Researcher: The surface our antibody Fv covers is a stretch of strands, with neighbouring loops and a helix edge, on a RelE/ParE family toxin from a type II toxin-antitoxin system of Methanosarcinaceae.

The target is: MKYQVSIHPHVRKLLTALDLETKNRLVEGLRKLEYDPFANDIKKLKGTRGRQDLYRLRIGDYRAIFAIEDDMIYVLEIITRGHGYKWL

The starting Fv is: VH: EVQLVQSGAEVKKPGASVKVSCKASGYTFTDYGMHWVRQAPGQGLEWIGGIEPIYNYAYYRRKFQGRVTMTADTSTSTVYMELSSLRSEDTAVYYCARILSKSWFLVRGLAYWGQGTLVTVSS VL: DVQVTQSPSSLSASVGDRVTITCRSSQSINKGSSSNSLSWYLHKPGKAPQLLIYDASTRASGVPDRFSGSGSGTDFTLTISSLQPEDFATYYCLQIRVFSSTFGQGTKVEIK

Folding the sequences together gives this model.
Amino acid sequence: MKYQVSIHPHVRKLLTALDLETKNRLVEGLRKLEYDPFANDIKKLKGTRGRQDLYRLRIGDYRAIFAIEDDMIYVLEIITRGHGYKWL
Amino acid sequence: EVQLVQSGAEVKKPGASVKVSCKASGYTFTDYGMHWVRQAPGQGLEWIGGIEPIYNYAYYRRKFQGRVTMTADTSTSTVYMELSSLRSEDTAVYYCARILSKSWFLVRGLAYWGQGTLVTVSS
Amino acid sequence: DVQVTQSPSSLSASVGDRVTITCRSSQSINKGSSSNSLSWYLHKPGKAPQLLIYDASTRASGVPDRFSGSGSGTDFTLTISSLQPEDFATYYCLQIRVFSSTFGQGTKVEIK
């Protein structure tokens, strides 16, 4: 199944502010979600029953937080390693 | 104590626009999303859309796309909803409601509500 | 768009009755994930709605334990185990998706 990836505007703004090499690595990593949102570098974040499921994609020192809904993948946040998930 | 105080009732003619305000207090404004819900006379609740104040990013129910604009002013902790090209069926009480969870994307429920604003559209 | 249908649209009941209201979605809330948000609200004329249940089954703060929620997928239930005088109101479910939400049409609970 092929997913449609939607990147939140604030994530797009963050990507635009990065150096070209880092931006290209992140964008290429996010493209994997179109084909395989359940690959080895993706982890389901812990949640309670009835909560919206969140996933984490590891790209070097960065973590992309995303949700899956129907055929859509919504990239909601990008954070650095060790920052923690303060909403969890 | 969380409080959401909305602007007063409005009377409008068809084709006009209305802008309803919702001033928040008692919490960190940018930590939570704000949603808008309406109820027309004799009808049920209808979700209109939501806004992420931290990013000033709004999303709307499809039937309102193109007629509604939501904005946030972080300096005054106030959210606005503007509805244009008003019709008689837009007559309703409009509510703002803050999401339950401390994160704009974890709605889970609408926990705190404003007092409502009656908007009447009549010729 | 997702459609959400409540059943029944209205009911008459007496104090002490067990009341059951159902909420059905045209699309599974759990499709593509193991959990999605569904919440229940109480609404009385002249007052703002009140959150009763979130995450399908968790009671909001201050909500009496006679209110309970259950269900998953397309079918969800709100149960009032012993109806009280203050419970005569209209009840709504809300299906919450990432960038959209849909209310059911409401269930009016009236005194018999």

Modeller: Structures and outcomes here are model predictions, so experiments might show something different. H: and L: mark the binder's heavy and light chains, and target residues have no prefix. Numbering is sequential along each chain. The reference is the best design so far.

Researcher: In CDR-H3, H:Trp104 rests against His8 and Leu76. If the reference acquires H:W104Y, which way does binding move?

Modeller: Probably nowhere; the prediction stays flat. Tyrosine hydrogen-bonds to His10, Glu77 and the Leu76 backbone, perhaps offsetting the lost packing. Only improvements carry forward, so tryptophan stays.

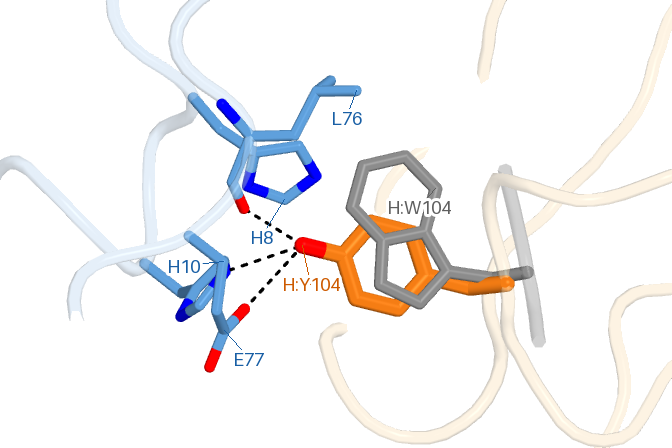
H:W104Y beside His8, His10, Leu76 and Glu77, with the old side chain gray, the new one orange and target residues blue. Each close-up shows one of several predicted models, with close polar atoms joined by dashes; the text goes by what most predictions agree on, which may be fewer bonds.

Researcher: H:Phe105 contacts Leu54, Leu76, Glu77 and Trp87. Does binding get better or worse with H:F105H?

Modeller: Neither, by prediction. Histidine only grazes the target, but the pose shifts, and new contacts from neighbouring binder residues to Arg51 and Gln52 may compensate.

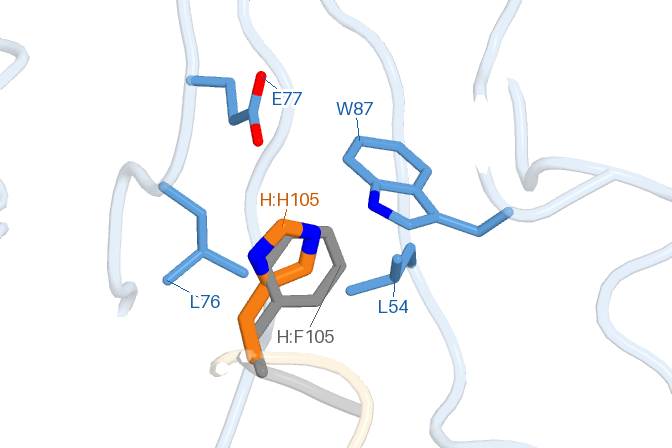
H:F105H with Leu54, Leu76, Glu77 and Trp87.

Researcher: Classify H:F105W, on that same patch, as affinity-enhancing, affinity-reducing or neutral.

Modeller: Affinity-enhancing, as modelled, and it becomes the reference. Tryptophan keeps Leu54, Leu76 and Trp87 and trades Glu77 for Ile65. Its broader ring probably covers this hydrophobic patch better.

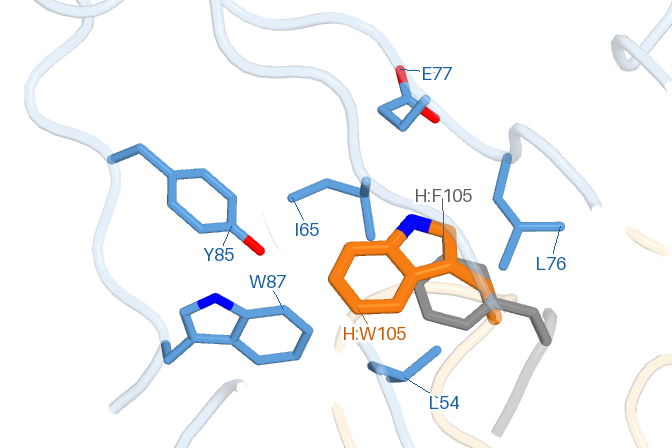
H:F105W with Leu54, Ile65, Leu76 and Trp87.

Researcher: In CDR-H2, H:Tyr55 leans on His10 and hydrogen-bonds to it and Glu77. How does H:Y55L affect recognition?

Modeller: Predicted recognition suffers badly, and no reliable pose emerges. Leucine's side chain cannot hydrogen-bond, which may matter at this polar spot.

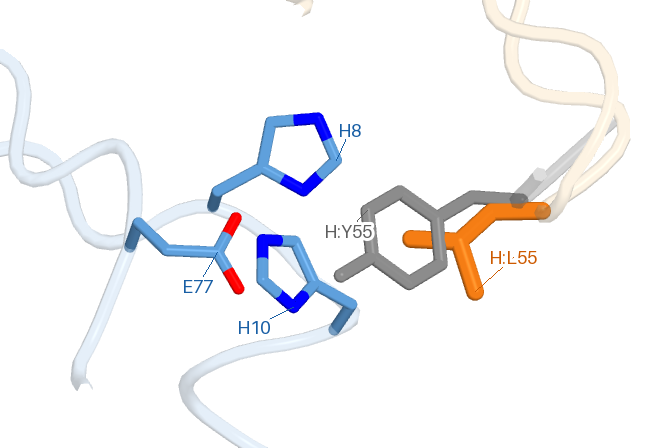
H:Y55L laid onto the earlier pose, near His8, His10 and Glu77.

Researcher: In CDR-L3, L:Val98 touches Glu69 and Tyr74, and its backbone bonds to Glu69. Is L:V98M a stronger or weaker candidate?

Modeller: Neither; it is predicted to be equivalent. Methionine keeps the backbone bond and Tyr74 and reaches Gln52 and Leu76. Other light-chain contacts with Arg51 and Gln52 lapse, possibly cancelling any gain.

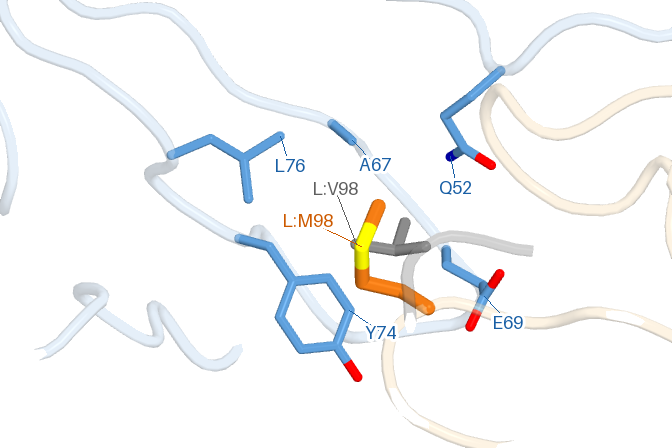
L:V98M with Gln52, Glu69, Tyr74 and Leu76.

Researcher: H:Trp105 covers Leu54, Ile65, Leu76 and Trp87. Where would H:W105Y move binding?

Modeller: It is expected to stay level. Tyrosine lies against Leu54, Leu76 and Glu77, while L:Ser34 gains bonds to the Ile68 backbone. Another large aromatic apparently serves, even without reaching Ile65.

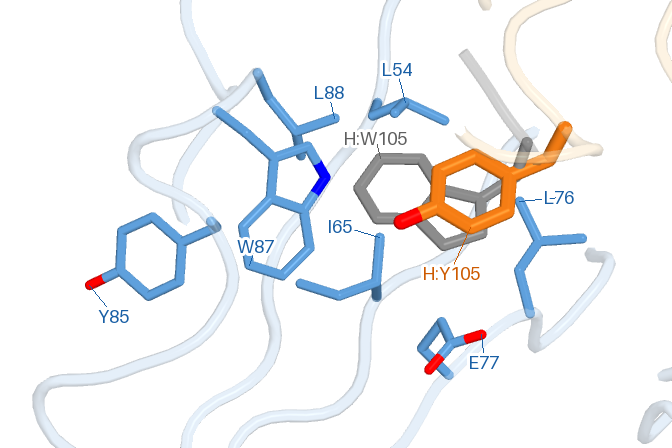
H:W105Y with Leu54, Ile65, Leu76, Glu77 and Trp87.

Researcher: L:Arg97 forms salt bridges with Glu69 and Asp70, and its backbone bonds to Gln52. Is binding better or worse with L:R97N?

Modeller: Much worse in the prediction, with no dependable pose. Short, neutral asparagine presumably cannot replace arginine's pairing with those acids.

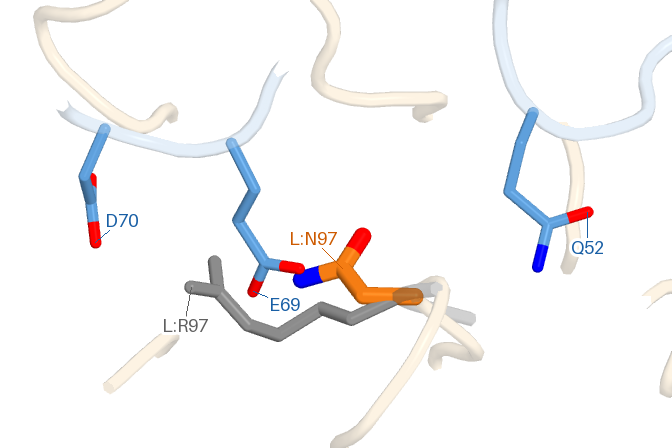
L:R97N with Gln52, Glu69 and Asp70.

Researcher: In CDR-L1, L:Ser37 sits against Arg51. How would you classify L:S37G?

Modeller: Neutral for computed affinity. Glycine makes a backbone-to-backbone bond with Gly50, while hydrogen bonds elsewhere to Glu77 and Gln52 disappear. The serine side chain seems dispensable.

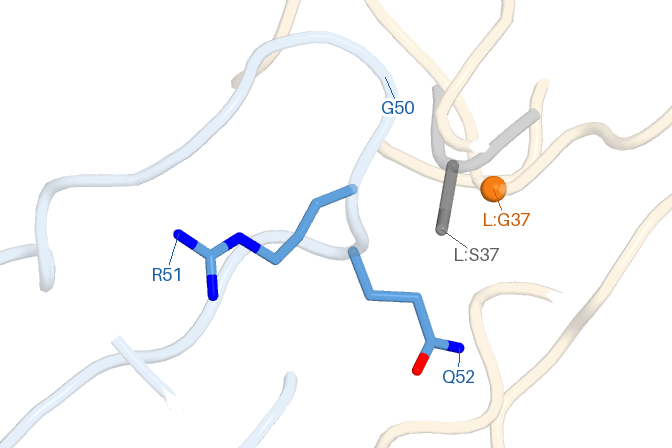
L:S37G with Gly50, Arg51 and Gln52.

Researcher: H:Glu52 hydrogen-bonds to His8. I wonder what H:E52I does to recognition.

Modeller: Modelled recognition falls sharply, and the binder cannot be placed with confidence. Isoleucine likely deprives His8 of a polar partner.

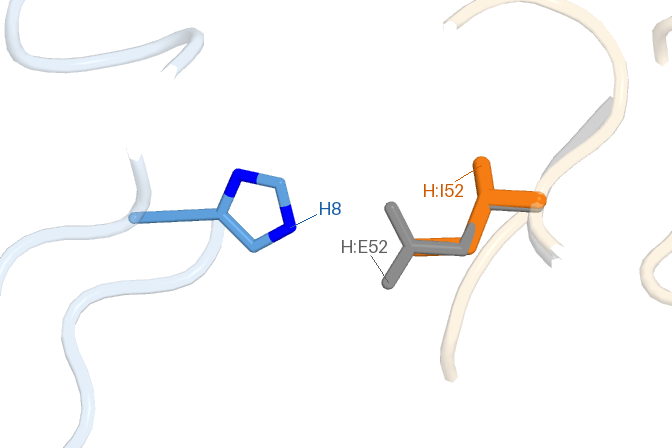
H:E52I laid onto the earlier pose, near His8.

Researcher: Back to L:Ser37, against Arg51. Would L:S37D be stronger or weaker?

Modeller: Far weaker, the prediction says, with no trustworthy pose to explain why. An acid beside arginine looks attractive, but since serine and glycine both fit, this spot may not tolerate added charge or bulk.

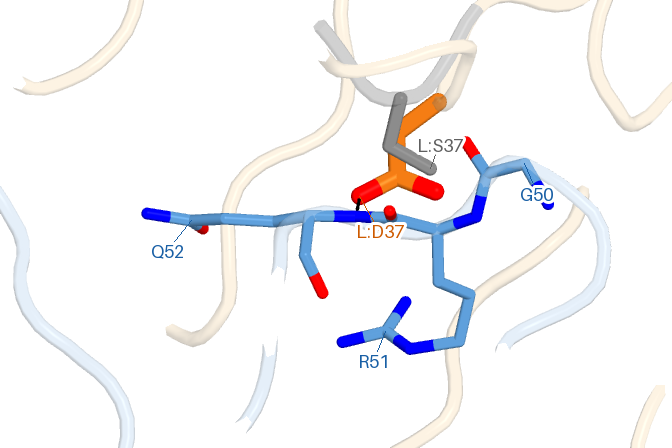
L:S37D with Gly50, Arg51 and Gln52.

Researcher: H:Tyr55 still bonds to His10 and Glu77. Suppose the reference takes H:Y55Q; where does binding go?

Modeller: Predicted binding holds steady. Glutamine touches His10 and bonds to its backbone, while H:Trp105 bonds to Glu77 and L:Asp55 forms a salt bridge with Arg51. Set beside leucine, this suggests hydrogen bonding matters more here than the ring.

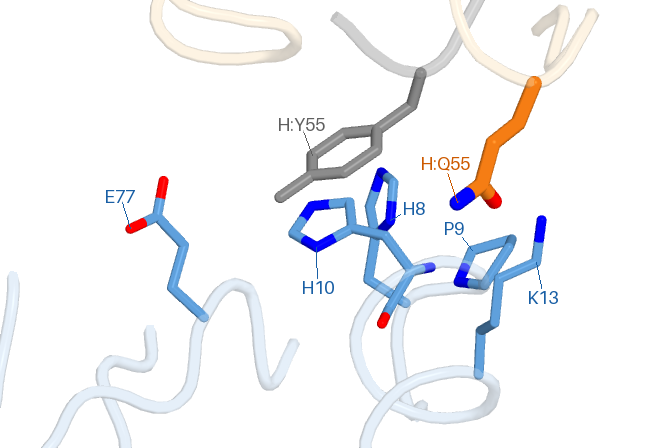
H:Y55Q with His8, Pro9, His10 and Glu77.

Researcher: L:Gly32 in CDR-L1 has no lasting target contact. Can you tell me whether binding gets worse or better with the L:G32I variant?

Modeller: Better, as computed, and the substitution joins H:F105W in the reference. Isoleucine reaches Met1, Tyr3 and Phe38. Meanwhile H:Trp104 gains a bond to Glu77, H:Trp105 meets Leu45, H:Leu106 meets Thr48, and H:Arg108 no longer sits near the like-charged Arg51. The new hydrophobic contact or those adjustments could be responsible, despite some lost light-chain contacts.

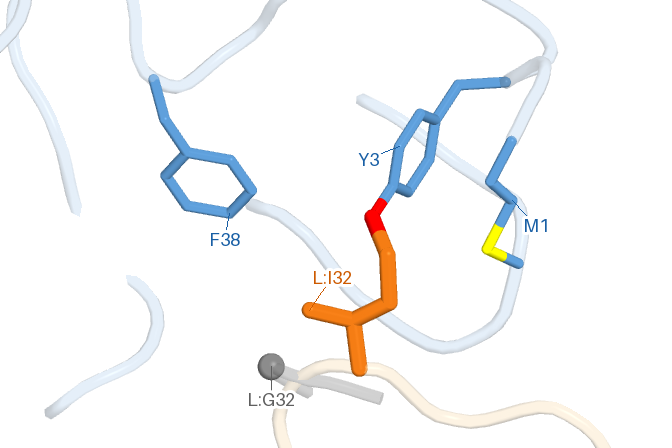
L:G32I with Met1, Tyr3 and Phe38.

Researcher: H:Trp104 now touches His8 and Leu76 and bonds to Glu77. Classify H:W104Y on this reference.

Modeller: Strongly affinity-reducing, by prediction. Tyrosine contacts His8 and His10 and bonds to Glu77 and the Leu76 backbone. But the pose shifts: H:Tyr55 loses its Glu77 bond, H:Tyr57 leaves His8, and H:Trp105 leaves Leu45. A substitution that is neutral in the first round seems to unsettle this altered interface.

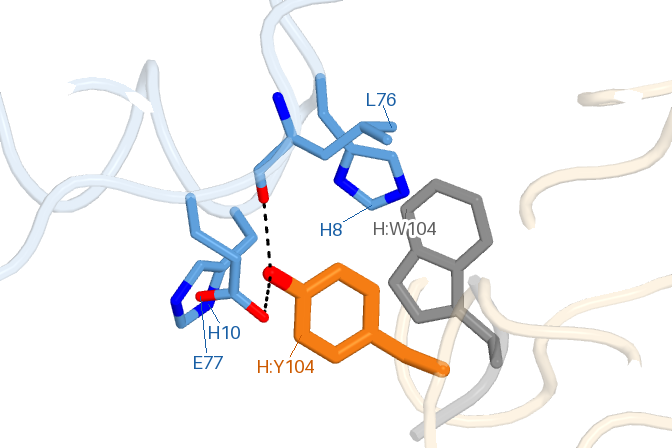
H:W104Y with His8, His10, Leu76 and Glu77, the old binder laid onto the new pose.

Researcher: H:Trp105 spans Leu45, Leu54, Ile65, Leu76 and Trp87. Is H:W105H a stronger or weaker candidate?

Modeller: Much weaker, as modelled. Histidine retains only Leu76 and Trp87, and its neighbours lose contacts with Glu77, Thr48 and Arg51. It is probably too small and polar to replace tryptophan. Its earlier tie is against phenylalanine, with a shifted pose that may compensate.

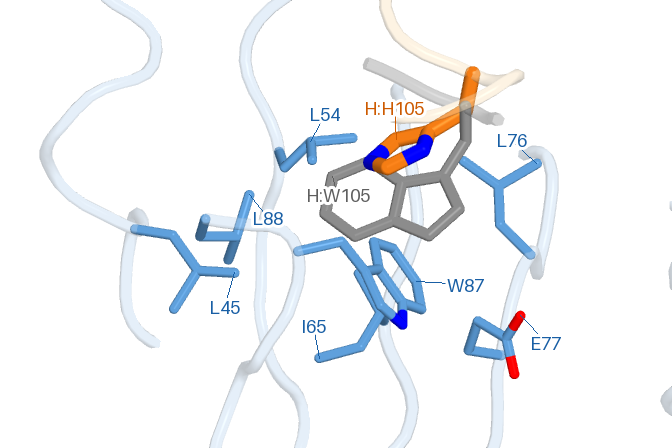
H:W105H with Leu45, Leu54, Ile65, Leu76 and Trp87.

Researcher: H:Ser103 just brushes Trp87. Which direction would binding take with H:S103F?

Modeller: Upward, the model predicts, and this becomes the reference. Yet phenylalanine makes no persistent target contact, H:Tyr55 loses its His10 bond, and H:Leu106 leaves Trp87. The contacts do not explain the gain.

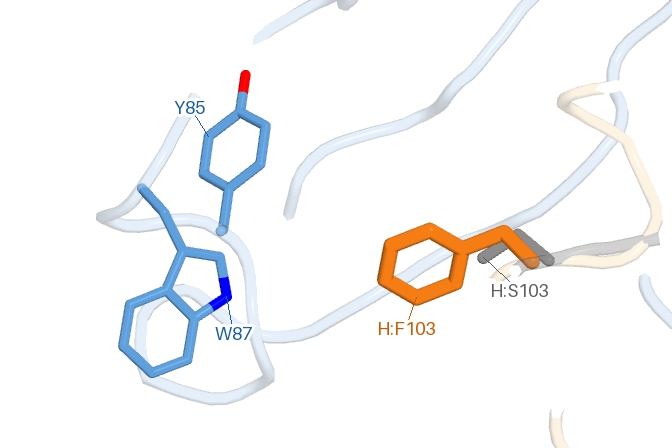
H:S103F with Tyr85 and Trp87.

Researcher: H:Leu106 nestles against Thr48 and Arg51. Is binding better or worse with H:L106V?

Modeller: Far worse, by prediction. Valine only skims Arg51, Leu54 and Trp87, and H:Trp105 loses Leu45. The shorter, beta-branched side chain probably cannot sit against the target loop as leucine does.

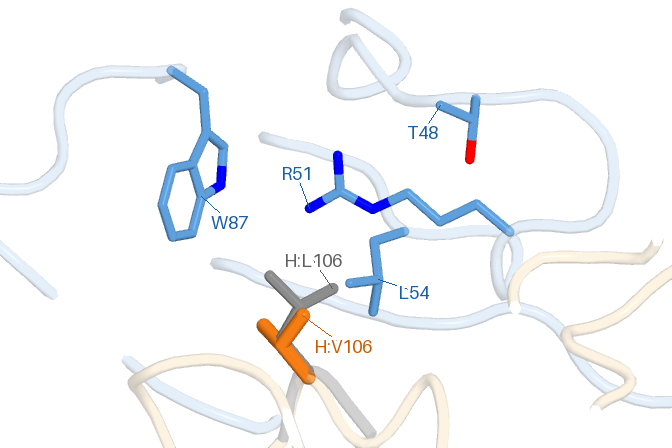
H:L106V with Thr48, Arg51, Leu54 and Trp87.

Researcher: Which design comes out best overall?

Modeller: The one carrying H:F105W, L:G32I and H:S103F. It is predicted to be far better than the start, with moderate confidence in its interface.

Its sequence is: VH: EVQLVQSGAEVKKPGASVKVSCKASGYTFTDYGMHWVRQAPGQGLEWIGGIEPIYNYAYYRRKFQGRVTMTADTSTSTVYMELSSLRSEDTAVYYCARILSKFWWLVRGLAYWGQGTLVTVSS VL: DVQVTQSPSSLSASVGDRVTITCRSSQSINKISSSNSLSWYLHKPGKAPQLLIYDASTRASGVPDRFSGSGSGTDFTLTISSLQPEDFATYYCLQIRVFSSTFGQGTKVEIK

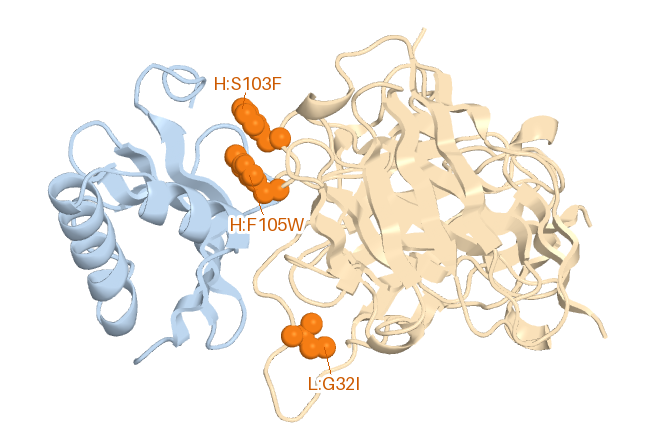
The final complex, with the target pale blue, the binder pale orange and side chains that differ from the start as orange spheres.

Researcher: So what does this target want from a binder?

Modeller: The predictions favor a hydrophobic CDR-H3: tryptophan at H:104 against His8 and Leu76, a large aromatic at H:105 over Leu45, Leu54, Ile65 and Leu76, and leucine at H:106 against Thr48 and Arg51. Around it they favor polar partners: H:Glu52 for His8, a hydrogen-bonding side chain at H:55 near His10 and Glu77, and L:Arg97 for Glu69 and Asp70. L:Ile32 and H:Phe103 are favored too, though neither is among the final model's main contacts.

They disfavor aliphatic replacements at H:52 and H:55, removing the charge at L:97, aspartate at L:37 and, in the later references, smaller side chains at H:104 to H:106.